# Fitting a Minibinder to a Sugar-Phosphate Isomerase

A methionine lies on a helix of the target, ringed by aromatic and charged side chains. The target is an RpiB/LacA/LacB family sugar-phosphate isomerase from Bacteria candidate phyla, possibly a single domain of it, and the binder has 76 residues. All structures and binding effects here come from computation rather than measurement.

Target sequence: MKKKINRIAMNKVFIASDHGGYNLKQLIISKMSSNQDFELIDLGPYVFDPTDDYPDYAFMLARKVACTNGSLGILVCRSGNGMSIAANKVKGVYASLCCYKDQAVKARQHNNSNVLCLDADYGGDDPLEIVKLFIESKFEENEVRHVRRFRKIQNFESQAGNND

Starting binder: GFMRRLRRAIRNLRRAIPNPGDAEFFIGFAMMMLAYAQEKFKKARKIADRKERRKALEYARESREDVIEFLQEVNQ

Folding the sequences together gives this model.
Amino acid sequence: MKKKINRIAMNKVFIASDHGGYNLKQLIISKMSSNQDFELIDLGPYVFDPTDDYPDYAFMLARKVACTNGSLGILVCRSGNGMSIAANKVKGVYASLCCYKDQAVKARQHNNSNVLCLDADYGGDDPLEIVKLFIESKFEENEVRHVRRFRKIQNFESQAGNND
Amino acid sequence: GFMRRLRRAIRNLRRAIPNPGDAEFFIGFAMMMLAYAQEKFKKARKIADRKERRKALEYARESREDVIEFLQEVNQ
Repeated sequence: MKKKINRIAMNKVFIASDHGGYNLKQLIISKMSSNQDFELIDLGPYVFDPTDDYPDYAFMLARKVACTNGSLGILVCRSGNGMSIAANKVKGVYASLCCYKDQAVKARQHNNSNVLCLDADYGGDDPLEIVKLFIESKFEENEVRHVRRFRKIQNFESQAGNND
Repeated sequence: GFMRRLRRAIRNLRRAIPNPGDAEFFIGFAMMMLAYAQEKFKKARKIADRKERRKALEYARESREDVIEFLQEVNQ
């Protein structure tokens, strides 16, 4: 294995939250920032602000993921629903709300999701394990049915810009 | 000062992000963050209690510094 210089070419994982997800975001960063397999980049907020609005952070992170090839994103809010809805409005972003480890694995393997949304209020498995499995899992590019279904989503997304 | 550091961070972002539309979008987000920090300064100055006013001003300064941090981090 080559030395740490090669980690500079690692996949980037962006993370953001609203105030409801702030504490969980900080926990994820504290536990996972030293990982050698990916670079975790905090896109804010950097101080707790009870007046922030989740769509602002969702659109910002989603736009960054969409313009950064090979990157993943993590969005954290109280239920995860709002972040998921907002992120999915950004072209090239396929966000999944995952409360269980199996959901995170399948979101990557079956659906090629590139943004994970977490429920900070808790509703399932350990969020650190959910994040780890989401990042480690790969899209099953050789499974014709998964590729075909994903392409249908992409095709619909490309055509949506023609709707007035 | 802060304004010089802000201008430098914006310049670096524009140089590093290939699509100008993406760069301007992130600058717009940073300007929203700055507007929020400025609002916190306004509210902090109106607090009557000296100790609470000092804490609120410190919070506003942190929020303003976060604008620079955001521009640097999103440039990754």

That methionine, Met60, meets Phe25, Phe26 and Phe29 from the binder's second helix and Phe70 from its third. Each step mutates the current lead, the best design so far, and mutations carry forward only if the variant improves on it.

## The central patch and its acidic border

Step 1 puts tryptophan in place of binder Phe26 and phenylalanine in place of Gln76. Phe26 lies against target Met60, Arg63, Lys64 and Cys67, while Gln76 touches Ile41 and hydrogen-bonds through its backbone to Lys12. The predicted effect is strongly negative. No reliable binding arrangement emerges. Tryptophan may be too bulky here, but either mutation could be responsible.

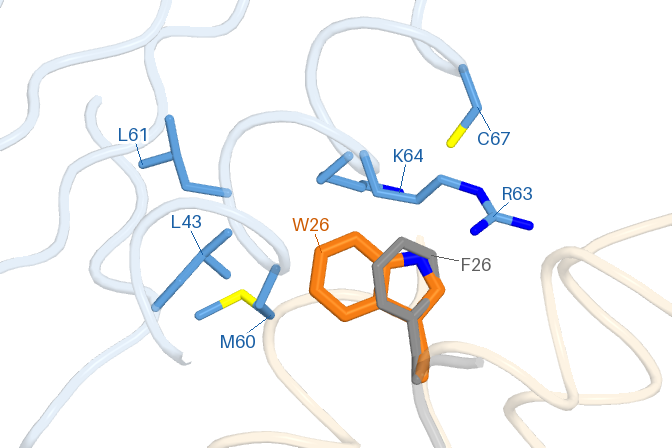
Tryptophan (orange) in place of Phe26 (gray), overlaid on the earlier pose, with target residues including Met60, Arg63, Lys64 and Cys67 in blue. In every panel, a dashed line is a polar contact in that particular model; the text goes by what most predictions agree on, which may be fewer bonds.

Step 2 tries aspartate in place of binder Glu73, which grazes target Ile41, Asp42, Leu43 and Tyr46. The result is a large predicted loss, and the binder's placement becomes uncertain. The shorter side chain may hold its negative charge awkwardly near Asp42 and its nonpolar neighbors, with less freedom to reach water.

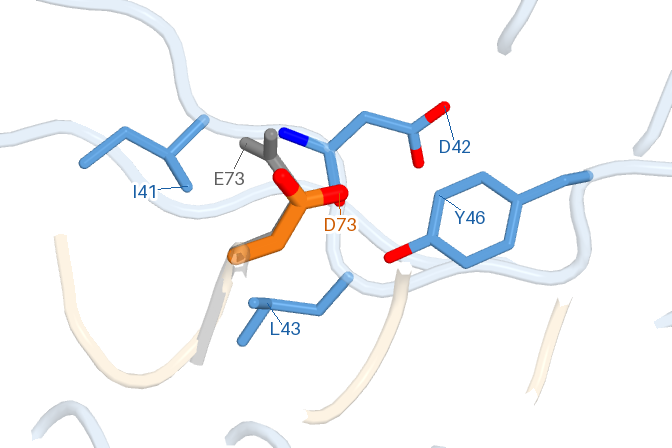
Aspartate in place of Glu73, overlaid on the earlier pose beside target Ile41, Asp42, Leu43 and Tyr46.

Step 3 introduces lysine in place of binder Tyr36, which only brushes target Asp56. This variant outperforms the start in silico and becomes the current lead. Lys36 takes over a salt bridge to target Asp49 from binder Lys40, and its positive charge probably suits this acidic loop. Elsewhere, binder Gly21 gains a backbone hydrogen bond to Arg63, and binder Glu73 settles against Ile41.

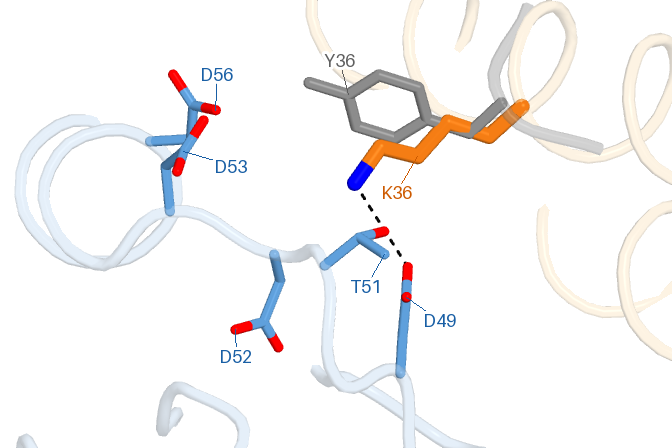
Lysine in place of Tyr36, with target Asp49, Thr51, Asp52, Asp53 and Asp56.

Step 4 puts lysine in place of binder Met32, which rests on target Asp56. The predicted effect is negative. The binder adopts a different pose, with Lys32 touching target Tyr122 and forming a salt bridge to Asp121. The added charge may favor a competing site over the original fit.

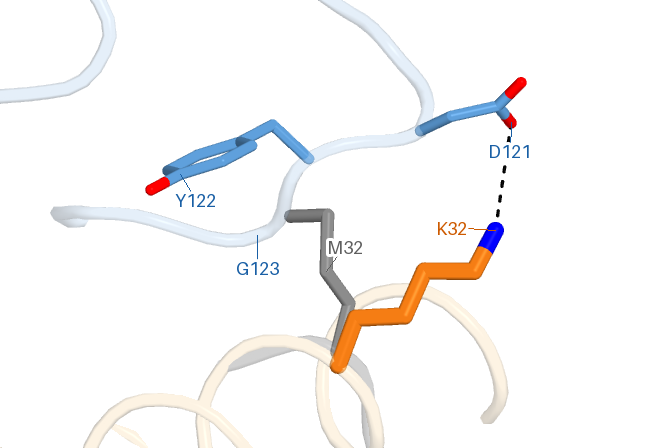
Lysine in place of Met32 near target Asp121, Tyr122 and Gly123, with the old binder overlaid on the new pose.

Step 5 tests methionine in place of binder Phe70, a partner of target Met60. The variant underperforms badly in silico and has no dependable docked position. Both side chains are hydrophobic, so the ring's rigid, broad face is probably what matters.

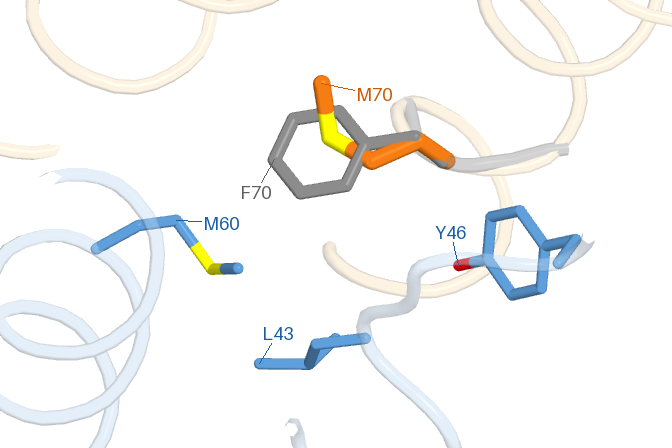
Methionine in place of Phe70, overlaid on the earlier pose with target Leu43, Tyr46 and Met60.

## The binder's third helix and tail

Step 6 combines threonine in place of binder Glu69 with alanine in place of Glu73. These glutamates contact target Tyr46 and Ile41, respectively. A predicted gain follows, and both mutations join the current lead. Thr69 still meets Tyr46, while Ala73 hardly reaches the target. Removing negative charge near target Asp42 may help, though neither mutation can be credited alone.

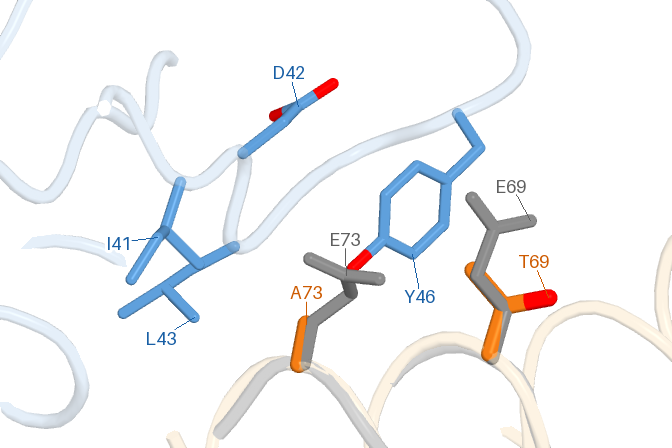
Alanine in place of Glu73 and threonine in place of Glu69, with target Ile41, Asp42, Leu43 and Tyr46.

Step 7 puts methionine in place of binder Gln76, which touches target Ile41 and, in the current lead, makes backbone hydrogen bonds to Lys12 and Lys64. The predicted effect is about neutral, so glutamine stays. Methionine keeps the Ile41 contact and the Lys12 bond, suggesting that the side-chain amide contributes little.

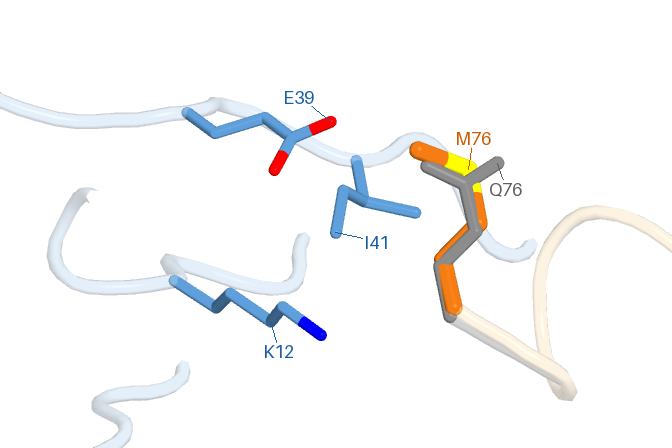
Methionine in place of Gln76, with target Lys12, Glu39 and Ile41.

Step 8 tries glutamate in place of binder Val74, which nestles against target Leu43 and Lys64 and hydrogen-bonds to that lysine through its backbone. The predicted loss is large. Glu74 forms salt bridges to target Lys12 and Lys64 and touches Phe14, but leaves Leu43. Binder Gly21 and Gln76 also lose their contacts with Arg63 and Ile41. The new ion pairs apparently cannot repay the cost of putting charge in a nonpolar spot.

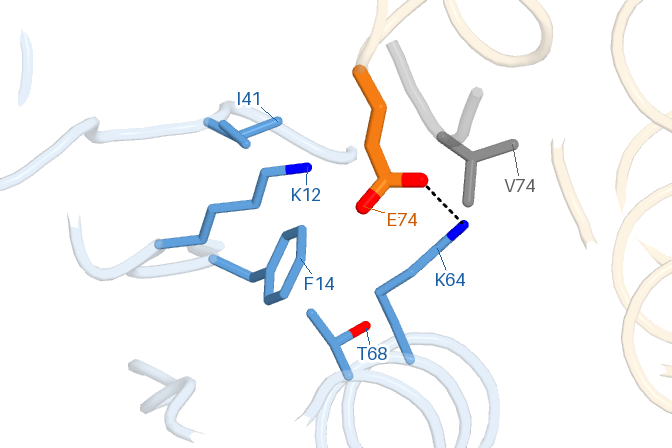
Glutamate in place of Val74 near target Lys12, Phe14 and Lys64, with the old binder overlaid on the new pose.

## Around target Arg63 and Tyr46

Step 9 introduces phenylalanine in place of binder Asp22, the salt-bridge partner of target Arg63. In silico, the variant underperforms the current lead. The ring lies against Arg63 and Cys67, but the salt bridge and binder Gly21's hydrogen bond are gone. Charge pairing seems more useful here than added nonpolar surface.

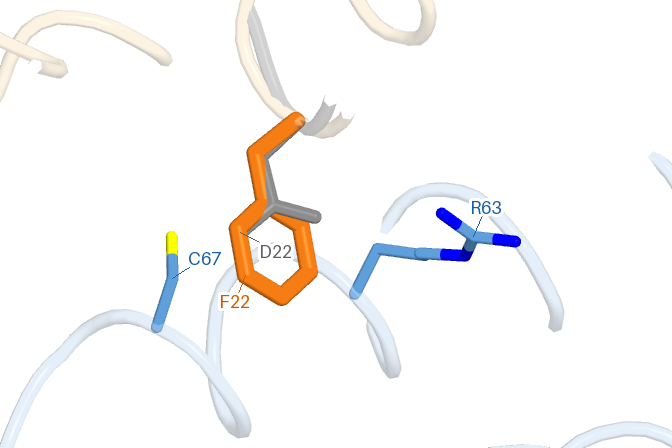
Phenylalanine in place of Asp22, with target Arg63 and Cys67.

Step 10 pairs aspartate in place of binder Phe26 with isoleucine in place of Thr69. Phe26 covers target Met60, Arg63, Lys64 and Cys67, and Thr69 touches Tyr46. Together they bring a large predicted loss. Ile69 stays on Tyr46, while Asp26 trades the ring's packing for a salt bridge to Lys64. Among other shifts, binder Val74 leaves Leu43. Uncovering Met60 is the likelier cause, although the pairing prevents a firm assignment.

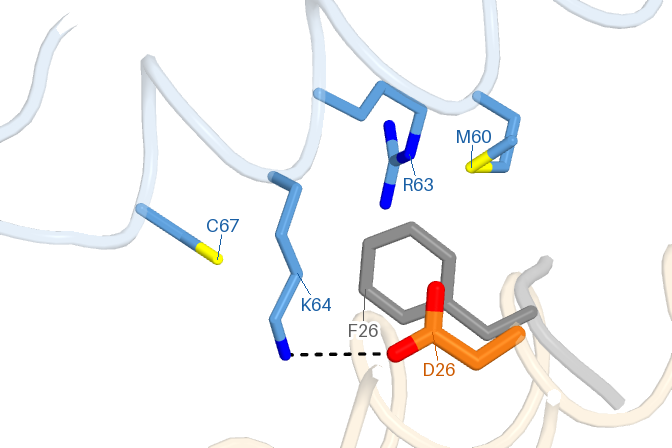
Aspartate in place of Phe26, with target Met60, Arg63, Lys64 and Cys67.

Step 11 puts serine in place of binder Asp66, which sits against target Tyr46. The predicted effect is positive, and serine enters the current lead. It keeps the Tyr46 contact, and binder Lys40 regains its salt bridge to Asp49. A small neutral group probably sits more comfortably than a carboxylate beside an aromatic ring in an acidic loop.

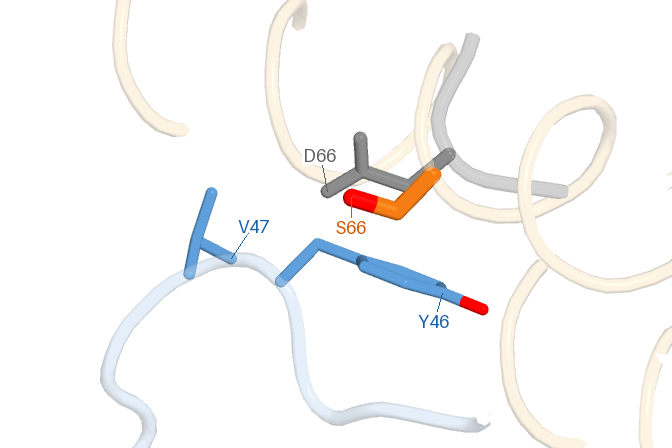
Serine in place of Asp66, with target Tyr46 and Val47.

Step 12 combines leucine in place of binder Phe25 with tryptophan in place of binder Ser63. Phe25 spans target Phe59, Met60 and Arg63, whereas the serine just skims Val47. The outcome is a predicted loss. The tryptophan reaches target Val47 and Asp49, but Leu25 retains only Arg63. Hydrogen bonds from binder Gly21 to Arg63 and binder Lys36 to Thr51 also disappear. Reduced aromatic coverage, crowding at the loop, or both may be responsible.

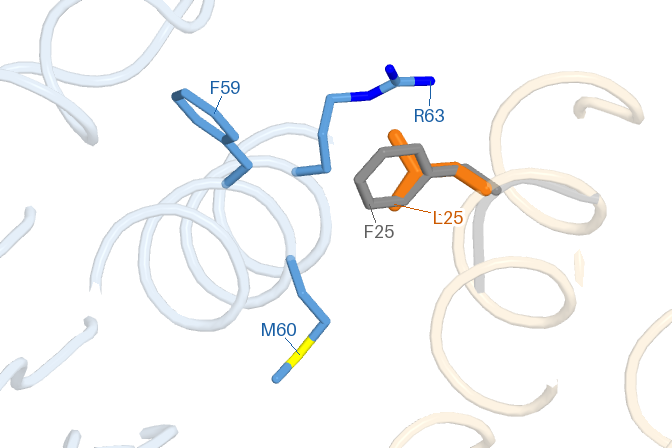
Leucine in place of Phe25, with target Phe59, Met60 and Arg63.

## Between target Leu43 and Lys64

Step 13 puts glutamate in place of binder Asp22 and tyrosine in place of Val74. Asp22 pairs with target Arg63 and now also touches Cys67, while Val74 contacts Leu43 and Lys64. The combination underperforms in silico. Glu22 keeps only Cys67, Tyr74 keeps only Lys64, and binder Gly21 loses its hydrogen bond. Either larger side chain may spoil a close fit.

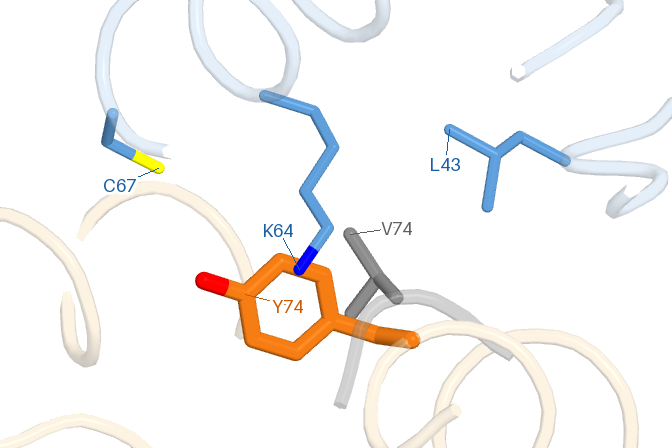
Tyrosine in place of Val74, with target Leu43, Lys64 and Cys67.

Step 14 tests tyrosine in place of both binder Ala73 and Val74. The alanine lies at the fringe of target Ile41, Asp42, Leu43 and Tyr46, and the valine rests on Leu43 and Lys64. The predicted effect is sharply negative. Tyr74 preserves valine's contacts, Tyr73 scarcely engages, and binder Gly21's hydrogen bond is lost. Adjacent bulky rings may hinder seating, but the contacts do not explain so large a loss.

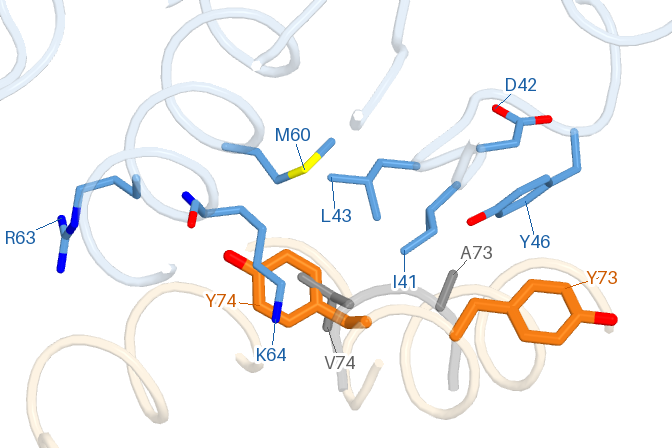
Tyrosines in place of Ala73 and Val74, with target residues including Ile41, Leu43, Tyr46 and Lys64.

Step 15 tries tryptophan in place of binder Val74, changing only the residue that meets target Leu43 and Lys64. A predicted loss results. Trp74 leans on target Met60 and Lys64, giving up Leu43 and the backbone hydrogen bond. Taken with the glutamate and tyrosine variants, this suggests a preference for a compact, nonpolar side chain.

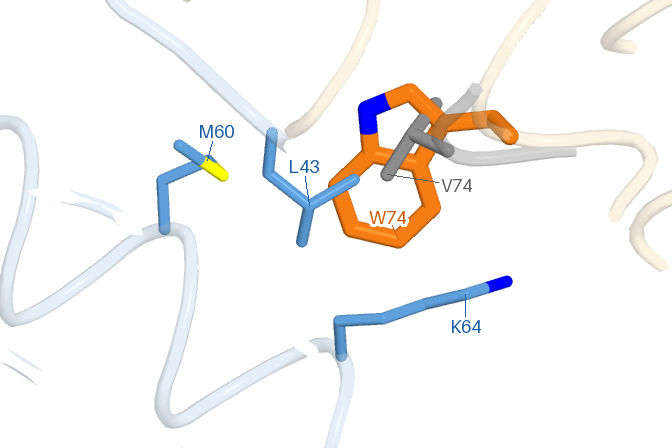
Tryptophan in place of Val74, with target Leu43, Met60 and Lys64.

## Beside target Arg63 and Val47

Step 16 introduces aspartate in place of binder Gly21 and alanine in place of Glu62. The glycine's backbone bonds to target Arg63, and the glutamate grazes Val47. There is no clear predicted change, and the current lead stands. Both contacts persist, plausibly because one uses only the backbone and the other is marginal.

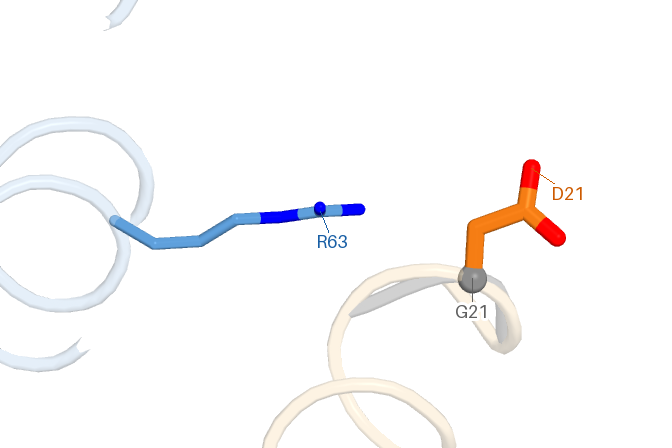
Aspartate in place of Gly21, with target Arg63.

Step 17 pairs alanine in place of binder Glu62 with serine in place of Asn75. The original residues make only glancing contact with target Val47 and Lys64, respectively. The variant roughly ties the current lead in silico, and neither mutation is kept. The replacements are similarly peripheral, which probably explains the tolerance.

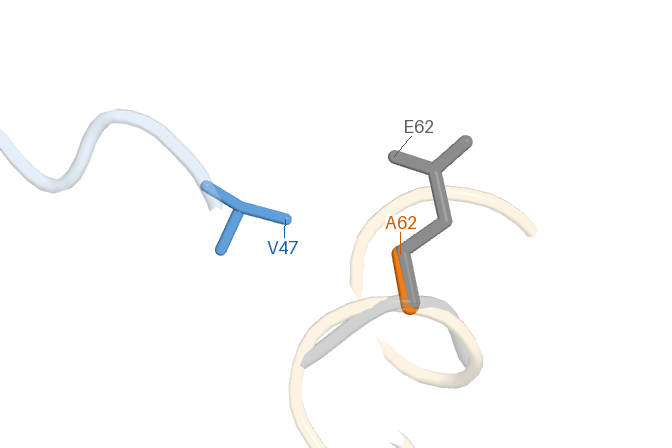
Alanine in place of Glu62, with target Val47.

## The whole interface

The best design is the lead from step 11, a large predicted gain over the start with a confidently modelled interface. It carries lysine in place of Tyr36, serine in place of Asp66, threonine in place of Glu69 and alanine in place of Glu73.

Final binder: GFMRRLRRAIRNLRRAIPNPGDAEFFIGFAMMMLAKAQEKFKKARKIADRKERRKALEYARESRESVITFLQAVNQ

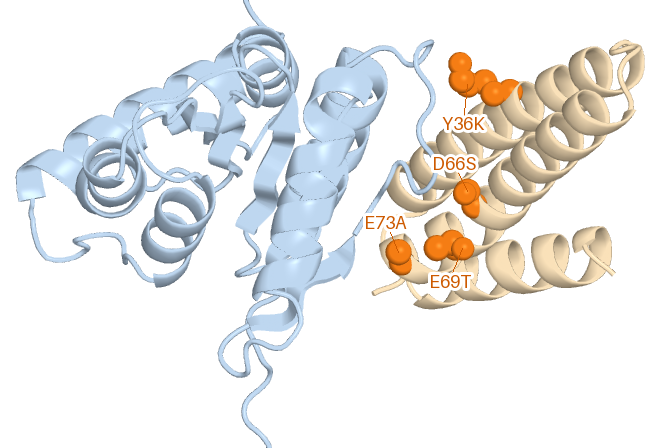
The final complex, with the target pale blue, the binder pale orange and side chains that differ from the start as orange spheres.

The predictions favor a phenylalanine cover over target Met60, supplied by binder positions 25, 26, 29 and 70, with a compact valine at 74 against target Leu43 and Lys64. Around this core, they favor matched charges: binder Asp22 for target Arg63, and binder Lys36 and Lys40 for target Asp49. Binder Met32 rests on Asp56, and binder Tyr59 engages Val47 and the backbone of Phe48. Positions 29, 40 and 59 are never mutated, so their roles rest on modelled contacts alone.

Facing the target stretch from Ile41 to Tyr46, the predictions favor small, uncharged side chains at binder positions 66, 69 and 73. They disfavor acids at 26, 73 or 74, bulky rings at 74, lysine at 32, and trading established nonpolar packing for a new salt bridge.